A nanobody against a bacterial dihydroneopterin aldolase/epimerase domain

A lysine stood midway along a helix of the target, a bacterial protein containing a dihydroneopterin aldolase/epimerase domain. Its side chain offered a binder both a hydrocarbon stem and a charged tip. Around it lay a leucine, an arginine, several acidic residues and a second helix. All structures and outcomes described here were computed, not measured.

Target sequence: MLADHWCASVDATIQLRTGCNPLEKHGPQAVLVHADAWAPMDAVADPHDIRQVVDYEVIFLAIRKLEANAHCECLESSILEVMDAIFGMSIVSSAFVSMHKPHVYNGQGTPAISLSLTREQWQKTKR

Starting nanobody: QVQLQESGGGLVQPGGSLRLSCAASGTTRSIKSMGWYRQAPGKERELVASIIGDSYIDYAESVEGRFTISRDNVKNTLYLQMNSLKPEDTAMYYCRDWLYDSWGQGTQVTVSS

The two are predicted to dock like this:
């Protein structure tokens, strides 16, 4: 947990076309998504102004947009899309995104992937 | 409830350009998340371009570099500038809003000589 930062968080369940297993290629599956976006307290000049805070609706809509994508075998690319939307908010200094597949093994195991990035690290992923 | 109306489709020769518009009505809020889909005959509807928030823009690989999505927040209007059009771009084009889960009726784009 970052001290002296605001954190905007979203939890969402979406239907995502993902996975490399033959069982996963029959259609979309439920994926649990959690996202945190952190902004320094002094970067929020007026917390009463929605334009100056971390907008969790943007985070949610980026997660929801993933349902429109063609099948992608790896969750990692989906995580990076959400990161791009989060860091599109200039006040965000760091973010965390995780994705879980609760049903892919009939409840016998729940694979998950997560990523934490600072803005500097995120900028390196763009090249 | 949000209503979406597309316009700007038509018949154009290969290499030509069109500019699609999608006007949103029924809300006074700026719509933060919109996209363009297309559906060619015999194919599923596919996402072509999207804009989320102020600055997150994504394109399908097949149109990247040729199409440009933009939005006028004052008019609540989404645009798709389509350049270097190819016959495979022939499709019905639809706009979508993700927040209200609304779709337009579509506008036909036909690229042929």
């Amino acid at each position: 947990m970052l001290a002296d930062h605001w954190c905007a968080s979203v939890d969402a369940t979406i239907q995502l076309r993902t996975g490399c297993n033959p069982l996963e290629k029959h259609g979309p599956q439920a994926v649990l998504v959690h996202a945190d976006a952190w902004a320094p307290m002094d970067a929020v000049a007026d917390p009463h102004d929605i334009r100056q805070v971390v907008d969790y609706e943007v985070i949610f809509l980026a997660i929801r947009k993933l349902e429109a994508n063609a099948h992608c075998e790896c969750l990692e690319s989906s995580i990076l899309e959400v990161m791009d939307a989060i860091f599109g908010m200039s006040i965000v200094s760091s973010a965390f995104v995780s994705m879980h597949k609760p049903h892919v093994y009939n409840g016998q195991g729940t694979p998950a992937i997560s990523l934490s990035l600072t803005r500097e690290q995120w900028q390196k992923t763009k090249r | 409830q949000v209503q979406l109306q597309e316009s700007g489709g038509g018949l154009v020769q290969p290499g030509g350009s069109l500019r699609l518009s999608c006007a949103a009505s029924g809300t006074t809020r700026s719509i933060k998340s919109m996209g363009w889909y297309r559906q060619a005959p015999g194919k599923e509807r596919e996402l072509v371009a999207s804009i989320i928030g102020d600055s997150y823009i994504d394109y399908a690989e097949s149109v990247e570099g040729r199409f440009t999505i933009s939005r006028d927040n004052v008019k609540n209007t989404l645009y798709l500038q389509m350049n270097s059009l190819k016959p495979e771009d022939t499709a019905m084009y639809y706009c979508r809003d993700w927040l209200y889960d609304s779709w337009g009726q579509g506008t036909q784009v036909t690229v042929s000589s």

Residues are numbered sequentially along each chain, without an antibody numbering scheme. Every edit was made in the binder, and each variant was compared with the working design, the best found up to that point.

Variant 1. K32->R/I52->M altered two loops. In CDR1, K32 had formed salt bridges with target D55 and E57, while I52 in CDR2 had rested against target L61, A62 and K65. The predicted outcome was a large loss of affinity, and no reliable complex emerged. Both edits kept the general character of the side chain, so shape may have mattered, but their effects could not be separated.

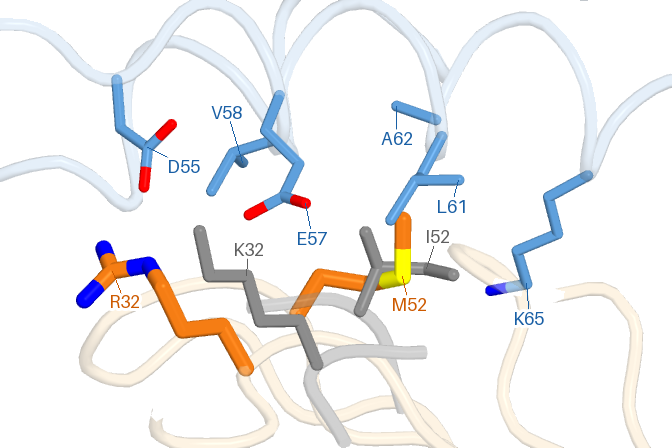
K32->R/I52->M near target D55, E57, L61, A62 and K65, with old side chains in gray, new ones in orange and target residues in blue. Only one of the repeated predictions is pictured each time, with dashes for its possible hydrogen bonds; the text counts only contacts that most of the models share.

Variant 2. Y56->N replaced a CDR2 tyrosine that had lain against target D84 and A85 and hydrogen-bonded to target E81. Modelled binding was far weaker than that of the working design, with no dependable pose. Asparagine can form hydrogen bonds, but it probably lacked the reach and flat surface to cover this second helix.

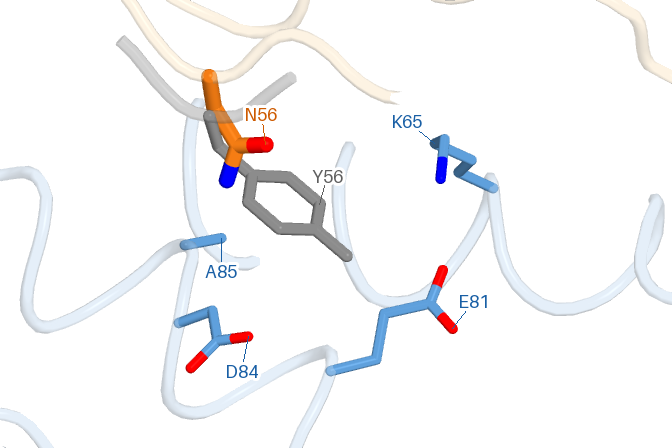
Y56->N beside target E81, D84 and A85.

Variant 3. S50->E put an acid in place of a CDR2 serine that had only grazed target K65. This was predicted to be a much worse binder, and it found no convincing placement. A salt bridge might have seemed available, but glutamate may have been too large for the space, or too close to the binder's D58, which already paired with that lysine.

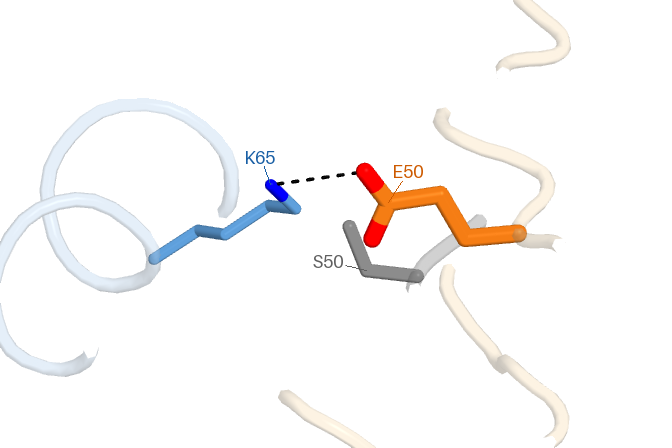
S50->E beside target K65.

Variant 4. Y56->H/L99->F changed the tyrosine at target E81, D84 and A85, along with a CDR3 leucine that had touched target E57 and L61. The calculation gave a far poorer binder whose position was uncertain. Given variant 2, losing the tyrosine could have been enough, and phenylalanine at 99 could not be judged separately.

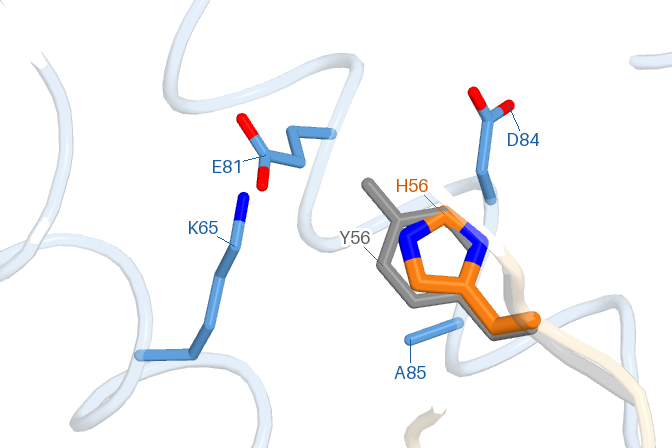
The Y56->H edit near target E81, D84 and A85.

Variant 5. S33->R enlarged a CDR1 serine that had sat against target L61. The edit made the modelled binder much less sticky toward the target, and no trustworthy pose remained. A long, charged side chain was probably hard to accommodate against a hydrophobic leucine.

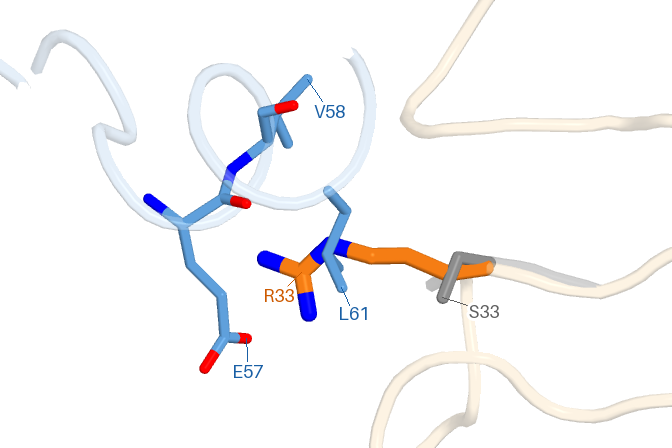
S33->R, laid onto the earlier design's pose, near target E57, V58 and L61.

Variant 6. L99->Y/D101->R changed two CDR3 residues. L99 had contacted target E57 and L61, and D101 had only brushed target R64. Binding was expected to become much stronger, and this variant became the working design. Y99 lay on target L61 and made a backbone hydrogen bond to target R64. R101 rested against R64 despite their like charges and formed a salt bridge with target E67. Arginines can stack, and the neighboring acid plausibly offset their repulsion. Binder L47, I52 and W103 gained contacts with target K65, V58 and A68, respectively, while K32 lost both salt bridges and Y56 its hydrogen bond. The interface had apparently resettled, and neither edit could take the credit alone.

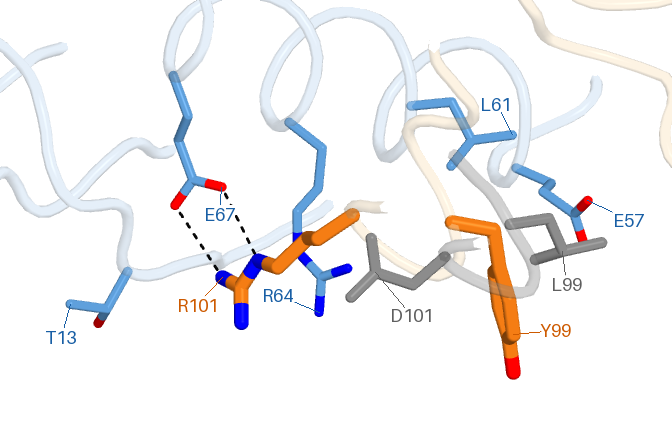
L99->Y/D101->R among target E57, L61, R64 and E67.

Variant 7. R29->S removed a CDR1 arginine that had formed a salt bridge with target E57. The prediction was a loss of affinity. Serine made no lasting contact, and two framework interactions also disappeared: the salt bridge from binder E44 to target R17, and the contact of binder L47 with target K65. The arginine probably tethered one edge of the interface and so steadied the rest.

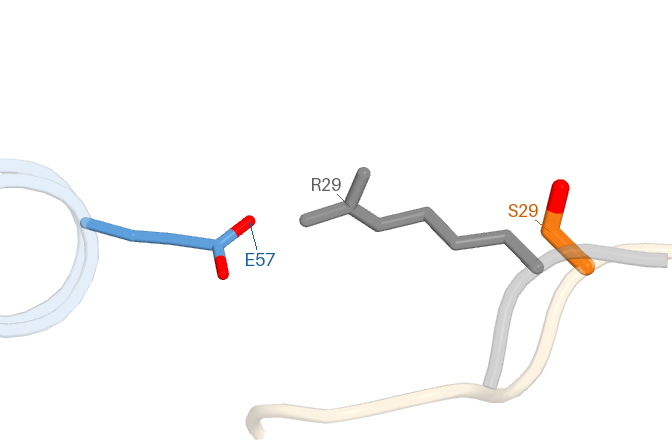
R29->S near target E57.

Variant 8. Y56->W enlarged the ring lying on target D84 and A85. Computed binding was weaker than that of the working design. Tryptophan touched target G88 instead, and a restored salt bridge between binder K32 and target E57 did not compensate. The patch seemed to require a ring of the right dimensions, as added aromatic surface had not helped.

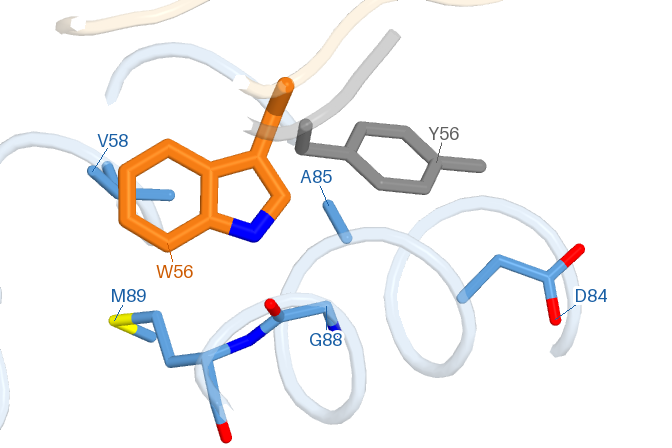
Y56->W near target D84, A85 and G88.

Variant 9. I52->V/Y56->V shortened two CDR2 side chains. I52 had spanned target V58, L61, A62 and K65, and Y56 had covered target D84 and A85. This was predicted to be a far worse binder. V52 reached only V58 and L61, V56 scarcely met V58 and A85, and binder L47 left target K65. The valines presumably underfilled the interface, although the share of each was unknown.

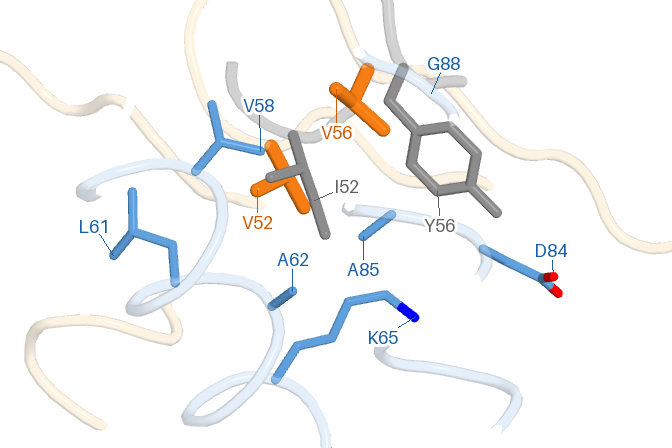
I52->V/Y56->V near target V58, L61, A62, K65, D84 and A85.

Variant 10. S50->H/Y99->P replaced the serine at the fringe of target K65 and the tyrosine that had engaged target L61 and R64. The model indicated a much poorer binder, with no credible docking position. Proline lacks an amide hydrogen and restricts the backbone, so it may have disturbed the loop's hydrogen bond to R64. Histidine may also have crowded position 50, as suspected for glutamate.

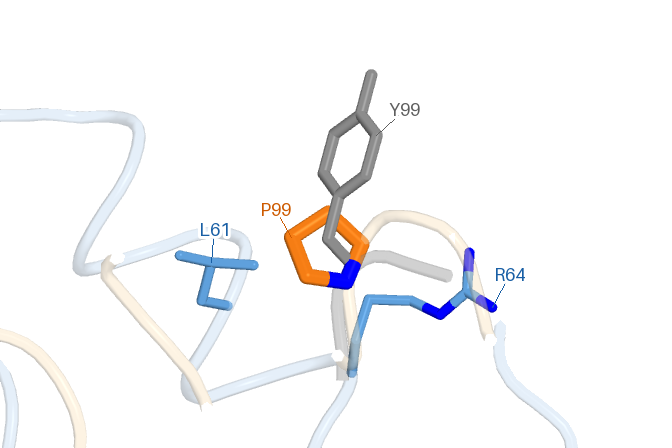
The Y99->P edit near target L61 and R64.

Variant 11. W98->Y exchanged a CDR3 tryptophan that had lain against target R64 and K65 and made a backbone hydrogen bond to R64. The edit was predicted to make the binder stickier, and it was carried into the working design. Y98 kept only the K65 contact, and binder I52 lost target A62. However, binder S50 now rested on K65, binder D58 formed a salt bridge with it, and binder S55 met target M89. The smaller ring may have let CDR2 settle around the lysine, a benefit that arose through neighboring residues.

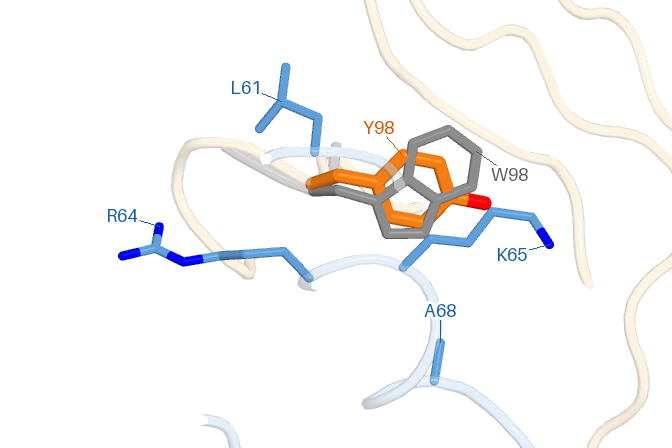
W98->Y among target L61, R64, K65 and A68.

Variant 12. I31->L altered a CDR1 residue that had no persistent contact with the target. Binding was expected to be neither stronger nor weaker, and the edit was not kept. Leucine likewise stayed clear of the target, as suited a mild exchange outside the interface.

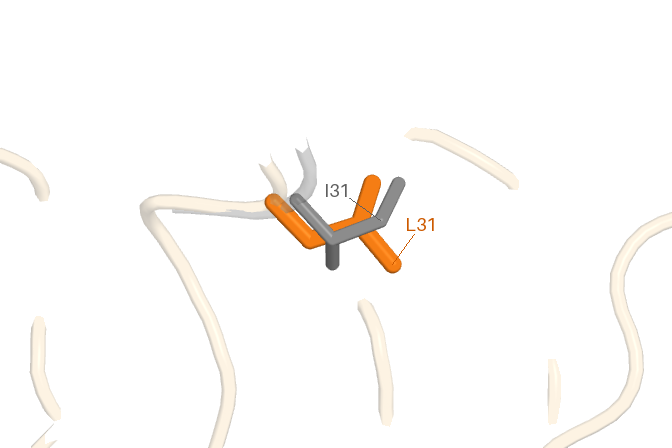
I31->L, with no target residue close enough to be drawn.

Variant 13. S33->F/R101->D changed the serine against target L61 and the arginine that had engaged target R64 and E67. The predicted result was a steep fall in affinity, and the complex could not be modelled with confidence. Phenylalanine may have been too bulky at 33, while aspartate could not pair with E67. Either change might have accounted for the loss.

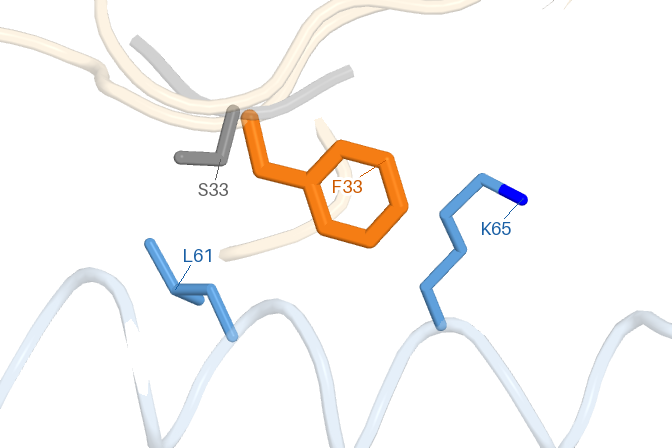
The S33->F edit near target L61 and K65.

Variant 14. S33->L/D58->E lengthened the serine at target L61 and the CDR2 aspartate paired with target K65. Modelled binding fell far below that of the working design. Both contacts survived, but E58 lay near the like charge of target E81. Binder L47 and S50 lost target K65, and binder I52 traded target V58 for A85. The longer side chains may have pushed the surfaces out of register. Larger residues at 33 had now accompanied a large predicted loss each time, although only arginine had been tried alone.

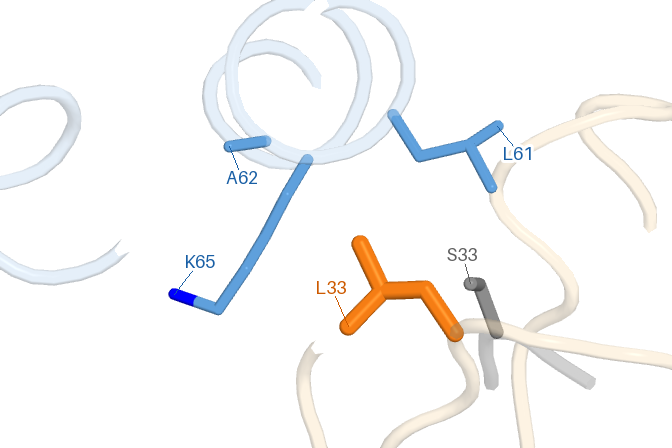
The S33->L edit near target L61, A62 and K65.

Variant 15. Y99->L/R101->E replaced the CDR3 pair that had engaged target L61, R64 and E67. This was computed to be a much worse binder. L99 kept the backbone hydrogen bond to R64 but no longer touched L61. E101 formed a salt bridge with R64 but also faced the negative charge of E67. New hydrogen bonds appeared from binder S55 and Y98 to target G88 and R64, while binder S33 lost target L61 and S55 lost target M89. The new polar contacts apparently could not repay the reduced cover of L61 and the repulsion from E67.

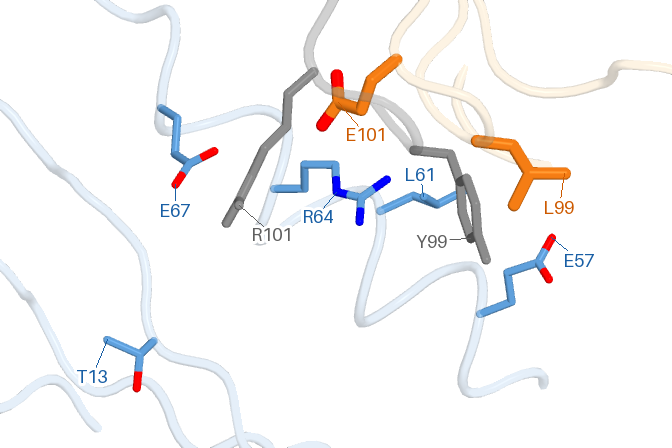
Y99->L/R101->E among target L61, R64 and E67.

Variant 16. T28->D added a negative charge at a CDR1 position with no stable target contact. The prediction showed essentially unchanged binding, and the working design stood. Aspartate found no partner either, so its charge probably lay too far from the target to matter.

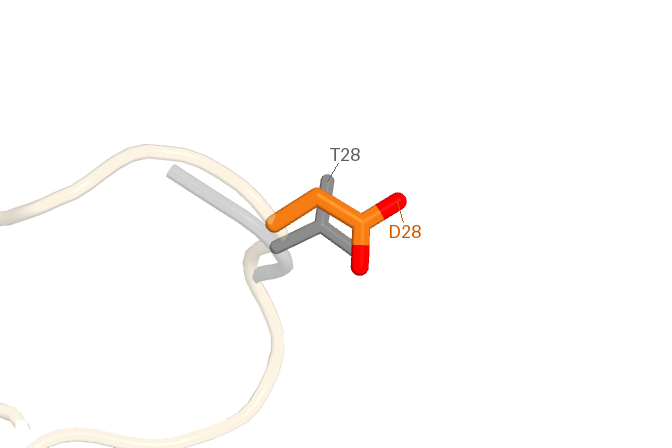
T28->D, with no target residue in drawing range.

Variant 17. T28->D/K32->R changed two CDR1 residues, neither of which had a lasting target contact in the working design. The modelled binder was no more or less sticky, and the edits were not adopted. Neither new side chain engaged the target, although binder I52 regained target A62. Tolerance of R32 cast some suspicion on I52->M in variant 1, but K32 had still formed salt bridges then, so the comparison was inconclusive.

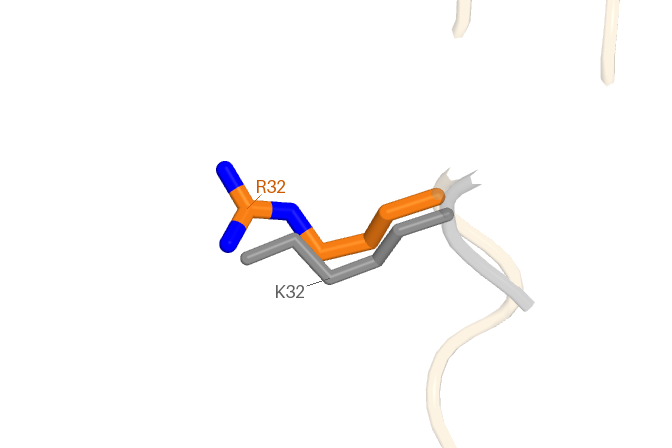
The K32->R edit, with no target residue near enough to be shown.

The best design overall was variant 11, which carried W98->Y/L99->Y/D101->R. It was predicted to bind far better than the starting nanobody, and its interface was modelled with confidence.

Final nanobody: QVQLQESGGGLVQPGGSLRLSCAASGTTRSIKSMGWYRQAPGKERELVASIIGDSYIDYAESVEGRFTISRDNVKNTLYLQMNSLKPEDTAMYYCRDYYYRSWGQGTQVTVSS

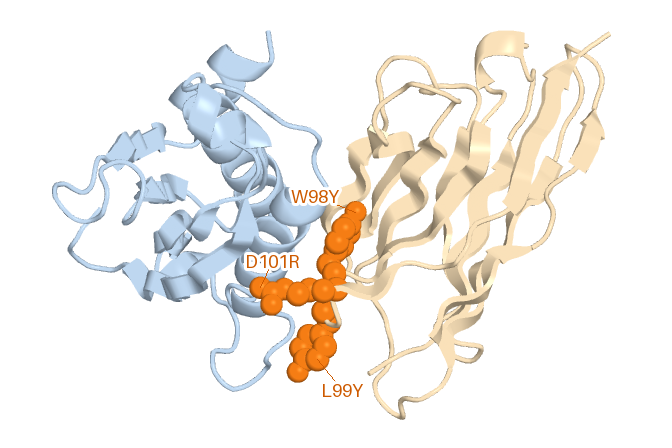
The whole final complex, with the target in pale blue, the binder in pale orange and side chains that differ from the start as orange spheres.

The predictions favored a close fit around target L61 and K65. The lysine was surrounded by binder L47, S50, I52 and Y98, with the short acid D58 meeting its charge. The leucine was covered by binder S33, I52 and Y99. Tyrosine was preferred to tryptophan at 98, and at 56 it outperformed both smaller and larger replacements against target D84 and A85. At the margins, the predictions favored arginine at 29 for target E57 and, together with Y99, arginine at 101 for target E67. In the framework, Y37 and W103 rested on target A68, and E44 paired with target R17.

The edits tried at binder 28 and 31, and at 32 once it had left the interface, made little difference. The predictions argued against enlarging the serines at 33 and 50, replacing Y56 or removing R29. On the less certain evidence of paired edits, they also disfavored changing I52, lengthening D58, placing proline at 99 or putting an acid at 101, where attraction to target R64 came with repulsion from target E67.